Biochemist: The target is a DUF306 domain-containing protein from Intrasporangiaceae: MGDELSGTAWTVVELSGEPTQEPRPQVRFGEDGRVSGTTGVNRLIGTYAVDADGLLDLKGATTLMAGPEAAMRQESALLRAIGAPVPFTLSADRLELAAPDGSVGVVLVPAAGDPVLV

The starting binder is a nanobody, numbered sequentially along its chain: EVQLLESGGGLVQPGGSLRLSCAASGRTSSINAMGWFRQAPGKGREFVATIFWSLGITYYGDSVKGRFTISRDNSKNTAYLQMNSLRAEDTAVYYCAATTKRLFIRSDPEDYDYWGQGTQVTVSS

Structure prediction before any mutation:
Amino acid sequence: MGDELSGTAWTVVELSGEPTQEPRPQVRFGEDGRVSGTTGVNRLIGTYAVDADGLLDLKGATTLMAGPEAAMRQESALLRAIGAPVPFTLSADRLELAAPDGSVGVVLVPAAGDPVLV
Amino acid sequence: EVQLLESGGGLVQPGGSLRLSCAASGRTSSINAMGWFRQAPGKGREFVATIFWSLGITYYGDSVKGRFTISRDNSKNTAYLQMNSLRAEDTAVYYCAATTKRLFIRSDPEDYDYWGQGTQVTVSS
Repeated sequence: MGDELSGTAWTVVELSGEPTQEPRPQVRFGEDGRVSGTTGVNRLIGTYAVDADGLLDLKGATTLMAGPEAAMRQESALLRAIGAPVPFTLSADRLELAAPDGSVGVVLVPAAGDPVLV
Repeated sequence: EVQLLESGGGLVQPGGSLRLSCAASGRTSSINAMGWFRQAPGKGREFVATIFWSLGITYYGDSVKGRFTISRDNSKNTAYLQMNSLRAEDTAVYYCAATTKRLFIRSDPEDYDYWGQGTQVTVSS
């Protein structure tokens, strides 16, 4: 069920086993299947659902802004990690998305507040 | 595969209106968004509008915002572009485009997987 994600907001703190750096990506899951957020460089707006196999299915469009090379690499890593439906684990104060090999690919923690448009 | 069939182009006077249609066929369940780009002579393809297939979220290029409206008919797998208050600068070949990418840059033609053949819109007195 995707209901547990609805109304929650998250900051990405780890990608592929490495800590993220500022500006950190953020994701908000809305009540009507909308997802919004930032990659740290670009705004992300789209849809989410939990599919029949229990996988988190994110689809979205980004803006086209350039940023520092490190921030662009972080953006690229995030977009690759969510580019296909992914298994996820939701626990107290933590959301984990699996990598294709079954390891933890993305670690998210509750955001301090709503994402700021970039 | 997805095939896109455009219609609705033509010659119109400034201030007039046209409605473009783009019917998708084939494996249409894989489409995440549909939209239009346009290309005037000597220029690259300019983003016009896109619509997300599932929730109907829309985006517009700055030059057309307020004048053009993109919509869809779920039952016909068809997107529509209503073009009002047309200007000479809107003269271009309009290409329908669709993306199956789960994540895409809405204004980047390289992120759209399927393209129509284009329909000419000419705004002239």

Structural biologist: Every structure and effect on binding here is computed rather than measured.

Biochemist: Is R102L in the binder worth making?

Structural biologist: Probably not; binding is predicted to fall sharply. In CDR3, R102 forms a salt bridge with target D57 and rests against K59 and P85. Leucine cannot keep that charge pairing, a plausible cause, though the candidate has no reliable modelled pose.

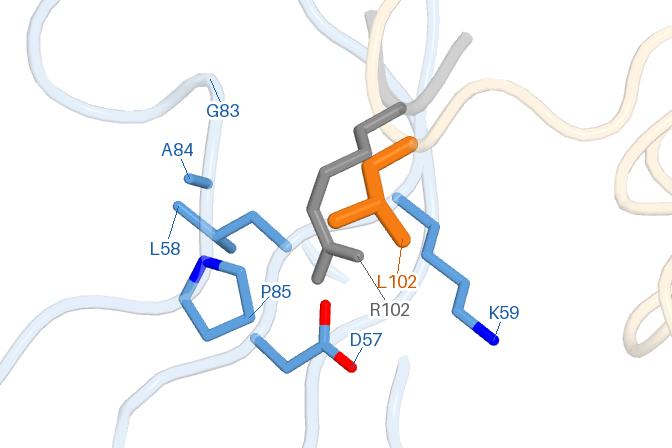
R102L near target D57, K59 and P85, with the old side chain gray, the new one orange and target residues blue. Only one of the repeated predictions is pictured each time, with dashes for its possible hydrogen bonds; a bond that most other predictions lack is treated as absent in the text.

Biochemist: Is L103Y a help, a hindrance, or neither?

Structural biologist: A predicted hindrance. This CDR3 leucine sits against target G60 and the helix residues L79 and I82. Tyrosine's hydroxyl may suit that nonpolar patch poorly, but its placement is uncertain.

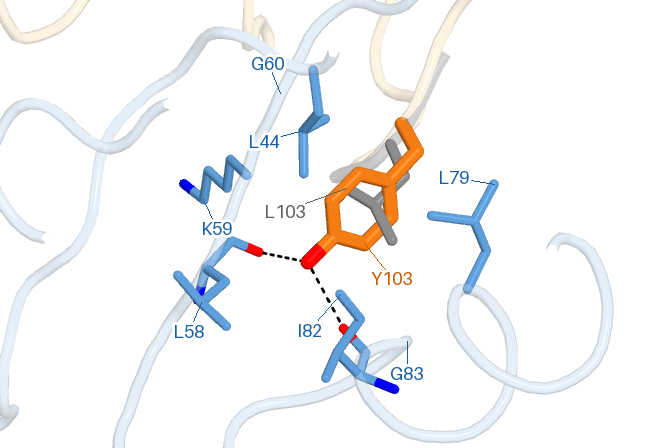
L103Y near target G60, L79 and I82.

Biochemist: How does F52Y with I105F compare with the current lead?

Structural biologist: It falls far short in predicted affinity. F52 in CDR2 covers target G46, G60 and A61, while I105 in CDR3 meets target L64. No dependable pose emerges, and neither replacement can be blamed alone.

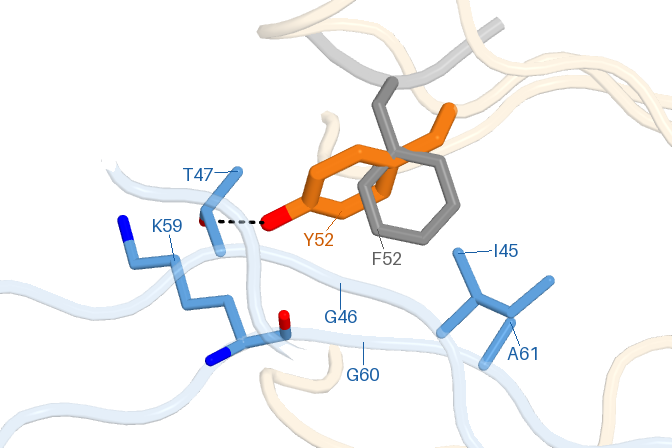
F52Y near target G46, G60 and A61.

Biochemist: What's the verdict on Y59V?

Structural biologist: Favorable: much stronger predicted binding, making this the current lead. Either residue at this CDR2 position only grazes target I45. However, binder I57 now meets I45, and binder R106 trades packing against target A61 for a hydrogen bond to its backbone and contact with T62. The smaller valine may let the loops settle better.

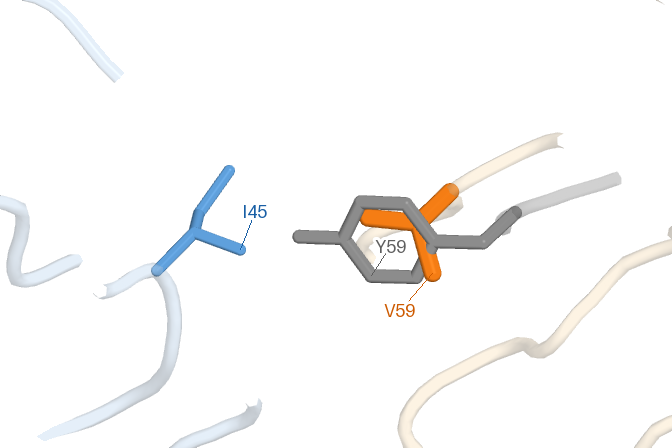
Y59V beside target I45.

Biochemist: How is binding affected by R102I with R106I?

Structural biologist: Very negatively, in the prediction. In the current lead, R102 supplements its salt bridge with hydrogen bonds to the backbone of target L58 and G83. Isoleucine side chains can supply neither these nor R106's bond to target A61. That may outweigh removing a positive charge near target R43, although the pose is unresolved.

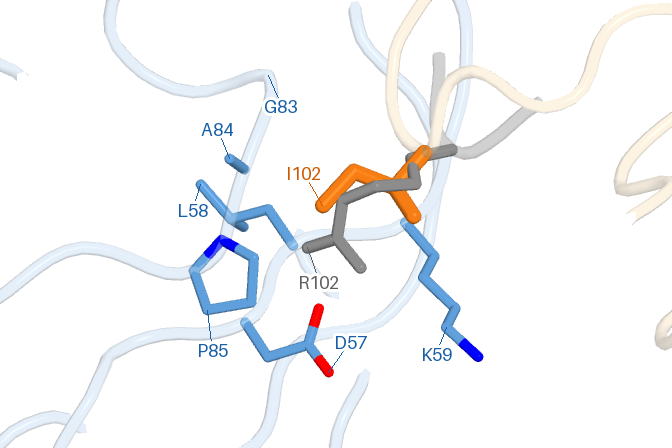
R102I near target D57, L58 and G83.

Biochemist: Is F104Y worthwhile?

Structural biologist: Probably not; binding is expected to weaken. Both residues at this CDR3 position lie against target G60 and A61 and form backbone hydrogen bonds with G60 and T62. Binder N32 and L103 even gain contacts with target K59, so the contacts don't explain the loss.

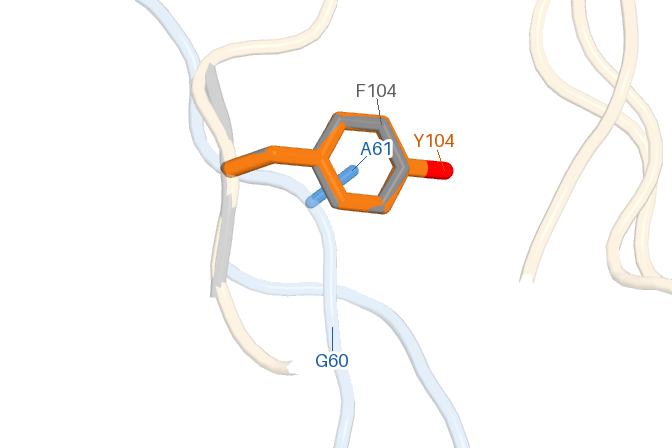
F104Y beside target G60 and A61.

Biochemist: Does R102T help or hinder?

Structural biologist: It is predicted to hinder greatly. Threonine keeps hydrogen bonds to target G60 and G83 but loses the D57 salt bridge, the L58 bond and packing against A84 and P85. Binder R106 also loses contacts. Arginine's reach and charge both appear to matter.

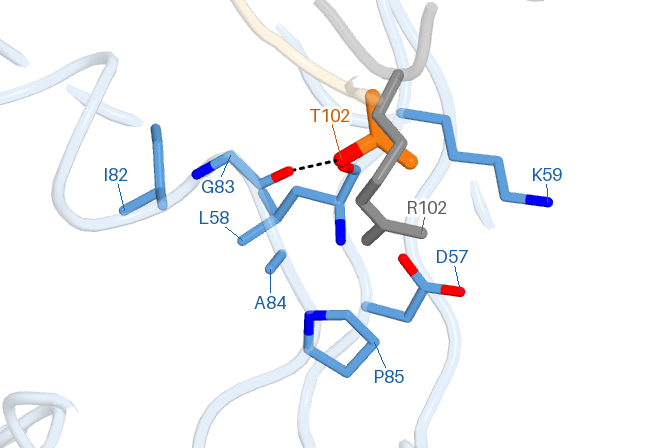
R102T near target D57, G83 and P85.

Biochemist: How does I57L with R102G measure up to the current lead?

Structural biologist: Its computed binding is far weaker. I57 in CDR2 lies against target R34, I45 and G46, and leucine changes its branching. Glycine removes the side chain that reaches target D57, probably a substantial cost, but there is no trustworthy pose to inspect.

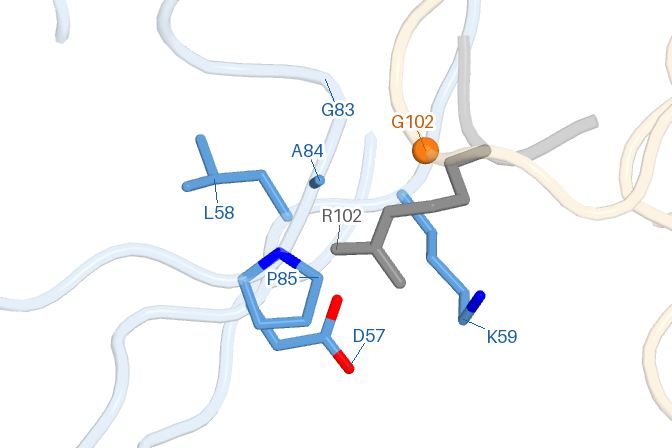
R102G near target D57, K59 and P85.

Biochemist: What's the verdict on L103Y and F104Y together?

Structural biologist: Unfavorable: much weaker predicted binding. Y103 reaches additional target residues, L44, L58 and K59, and hydrogen-bonds to the backbone of L58 and I82, while Y104 keeps the old contacts. Binder N32 and I57 lose some packing. Each replacement also fares poorly alone, so their costs may add.

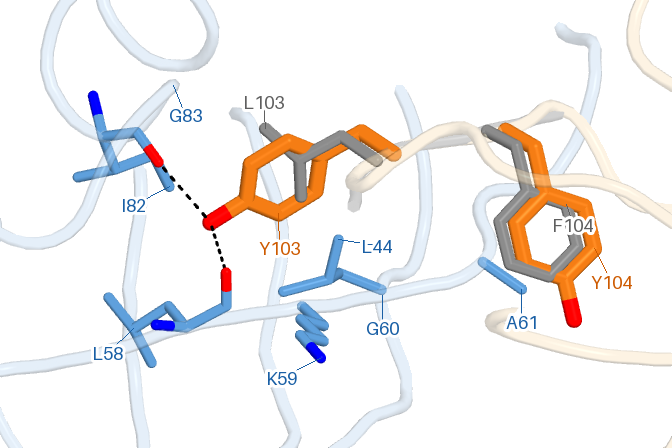
L103Y and F104Y near target L44, L58, A61 and I82.

Biochemist: How do L103F and I105R affect binding?

Structural biologist: Positively, by prediction, and both join Y59V in the current lead. F103 keeps leucine's contacts and adds target L44, L58, K59 and G83. R105 meets target L64 as isoleucine does, and binder D108 now joins it. Fuller occupation of a hydrophobic pocket is a plausible explanation, but the gain belongs to the pair.

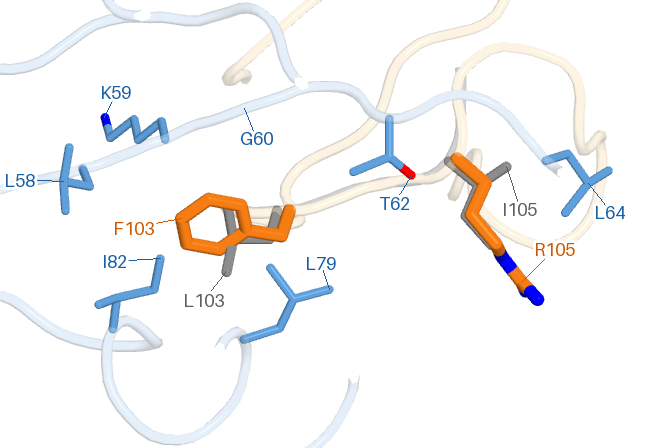
L103F and I105R near target L58, L64, L79 and I82.

Biochemist: Is N32Y with V59I worth it?

Structural biologist: Not for binding; no real change is expected, and the current lead stays. In CDR1, Y32 keeps asparagine's packing against target K59 and adds hydrogen bonds to T47 and the K59 backbone. Binder I59 meets target I45 more fully, while binder I57 loses target G46. The changes may offset each other.

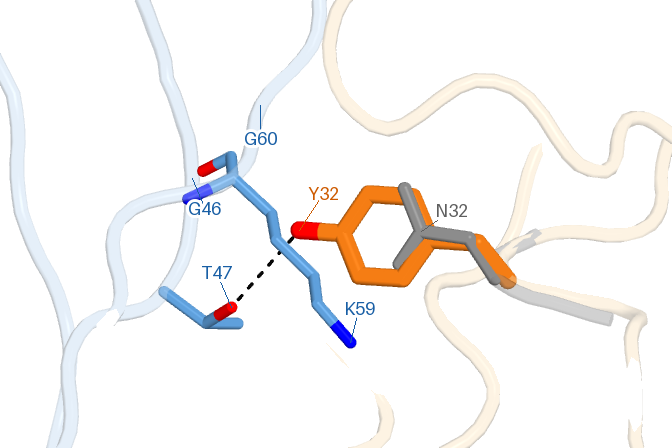
N32Y near target T47, K59 and G60.

Biochemist: Is N32W a help or a hindrance?

Structural biologist: A hindrance to modelled binding. Tryptophan rests against target K59 just as asparagine does, so its bulk finds no new partner. The contacts leave the decline unexplained.

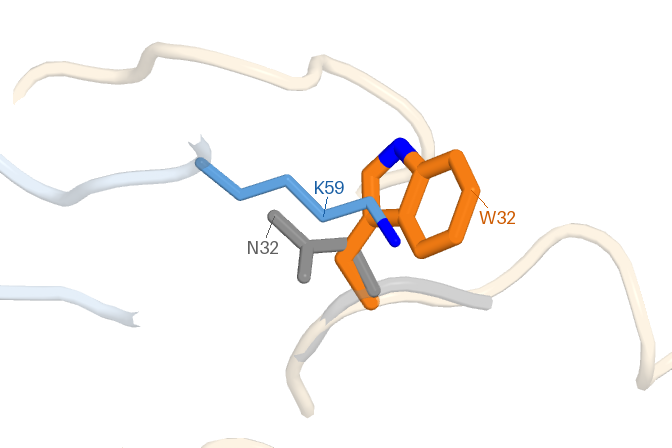
N32W beside target K59.

Biochemist: How does L55P with F103I compare?

Structural biologist: It is predicted to fall far below the current lead, with no credible pose. L55 in CDR2 touches target G33 and T47. Proline could distort that loop, and isoleucine could underfill the pocket F103 occupies; this candidate cannot separate the two.

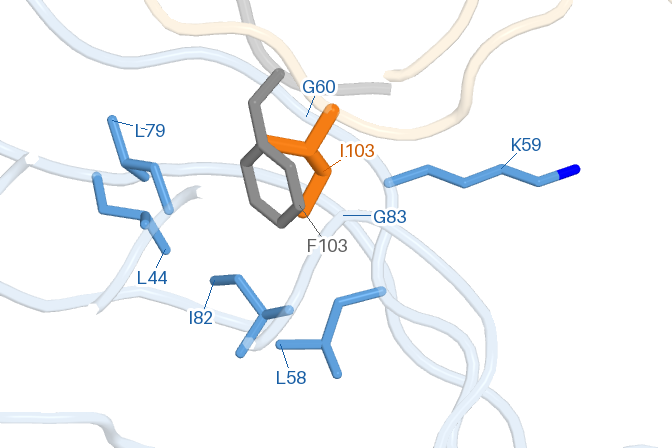
F103I near target L44, L58, L79 and I82.

Biochemist: What's the verdict on F103Y?

Structural biologist: Unfavorable: weaker computed binding. Tyrosine keeps most of the pocket contacts, loses target G83 and hydrogen-bonds to the backbone of L58 and I82. Those bonds may not repay the cost of stripping water from its hydroxyl.

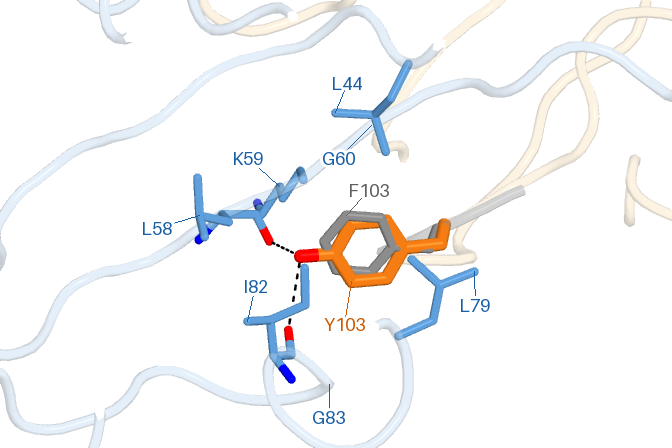
F103Y near target L58, I82 and G83.

Biochemist: How is binding affected by N32W with I57T?

Structural biologist: Negatively, with a large predicted drop. W32 touches target K59 and G60, while T57 exchanges packing against target R34, I45 and G46 for a hydrogen bond to R34. Since N32W alone costs less, losing isoleucine's nonpolar surface probably adds to the damage.

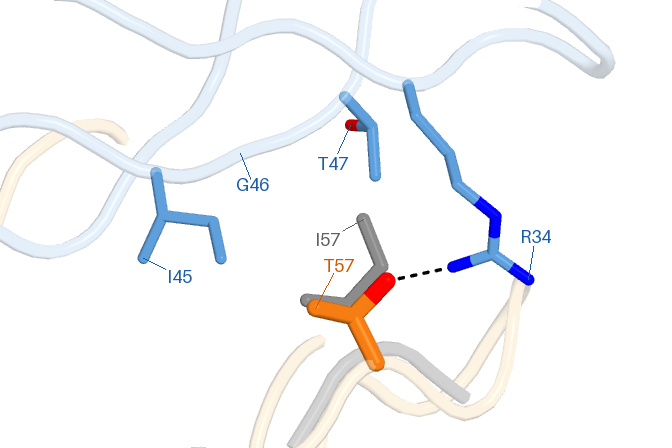
I57T near target R34, I45 and G46.

Biochemist: Is F103P worth making?

Structural biologist: Probably not; a steep fall in binding is predicted. The pose is uncertain, but proline removes the aromatic ring from the target's pocket. It may also bend the backbone between binder R102 and F104, which both hydrogen-bond to target G60.

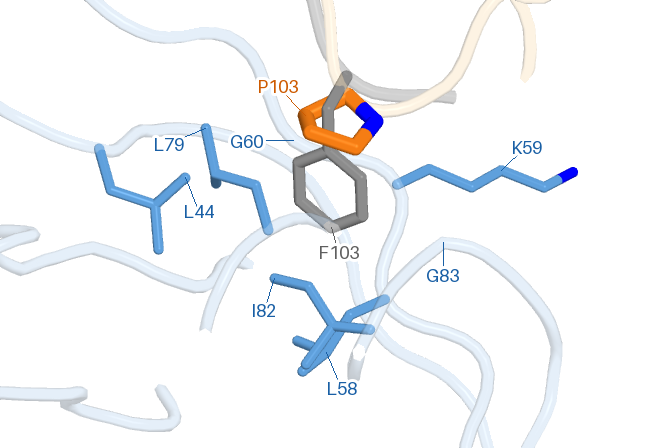
F103P near target L44, G60 and L79.

Biochemist: Does S107I help, hinder, or neither?

Structural biologist: It hinders predicted binding. This CDR3 serine only brushes target L64, whereas isoleucine packs against it. That looks chemically reasonable, so the contacts offer no clear cause.

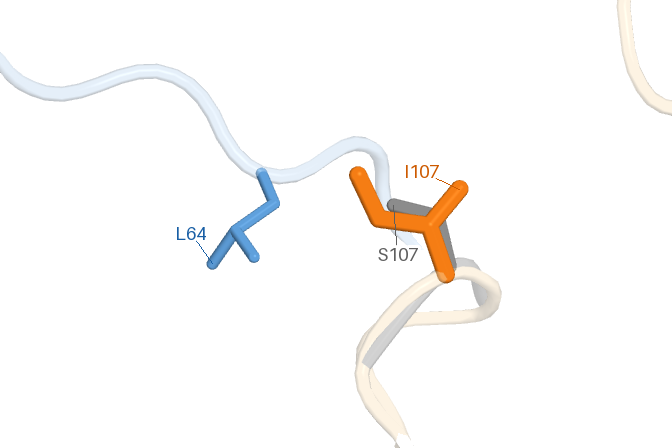
S107I beside target L64.

Biochemist: How does L55N with R105W compare with the current lead?

Structural biologist: It falls far short in expected affinity. N55 stays against target T47 and swaps packing at G33 for a hydrogen bond to its backbone, while W105 keeps the contact with target L64. Binder I57 loses target I45 and G46, which may contribute, though either replacement could be responsible.

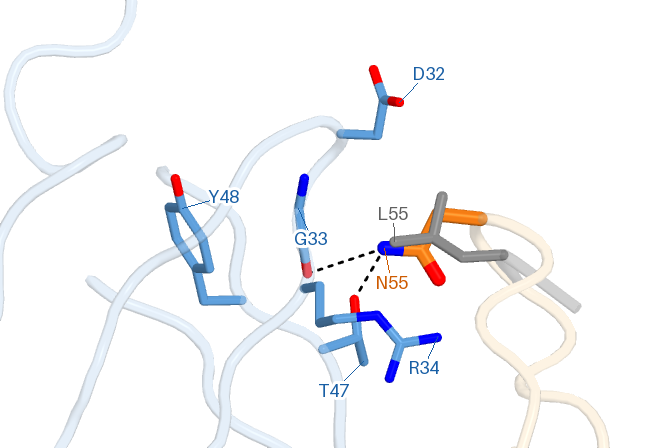
L55N near target G33, R34 and T47.

Biochemist: Which candidate is best overall?

Structural biologist: The one carrying Y59V, L103F and I105R, with a confidently modelled interface and much stronger predicted binding than the start: EVQLLESGGGLVQPGGSLRLSCAASGRTSSINAMGWFRQAPGKGREFVATIFWSLGITVYGDSVKGRFTISRDNSKNTAYLQMNSLRAEDTAVYYCAATTKRFFRRSDPEDYDYWGQGTQVTVSS

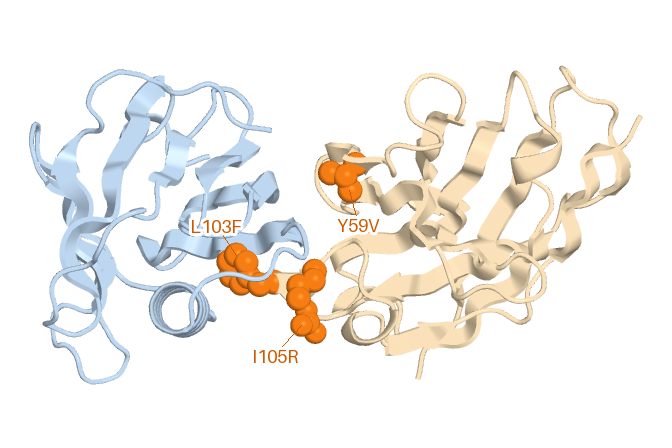
The final complex, with the target pale blue, the binder pale orange and the side chains changed by Y59V, L103F and I105R as orange spheres.

Biochemist: What does this target want from a binder?

Structural biologist: The predictions favor a CDR3 whose backbone pairs with the target strand at G60 and T62. On that loop, they favor arginine at 102 to reach target D57, phenylalanine at 103 for the pocket lined by target L44, L58, L79 and I82, and phenylalanine at 104 over target G60 and A61. Binder R105 is accommodated beside target L64, though its own contribution is unknown.

In CDR2, they favor nonpolar F52, L55 and I57 around target I45 to T47, with a compact aliphatic residue such as valine at binder position 59. They argue against shortening and neutralizing binder R102, and against tyrosine at 103 or 104, proline at 103, tryptophan at 32 and isoleucine at 107. An extra contact or hydrogen bond does not by itself mean better predicted binding.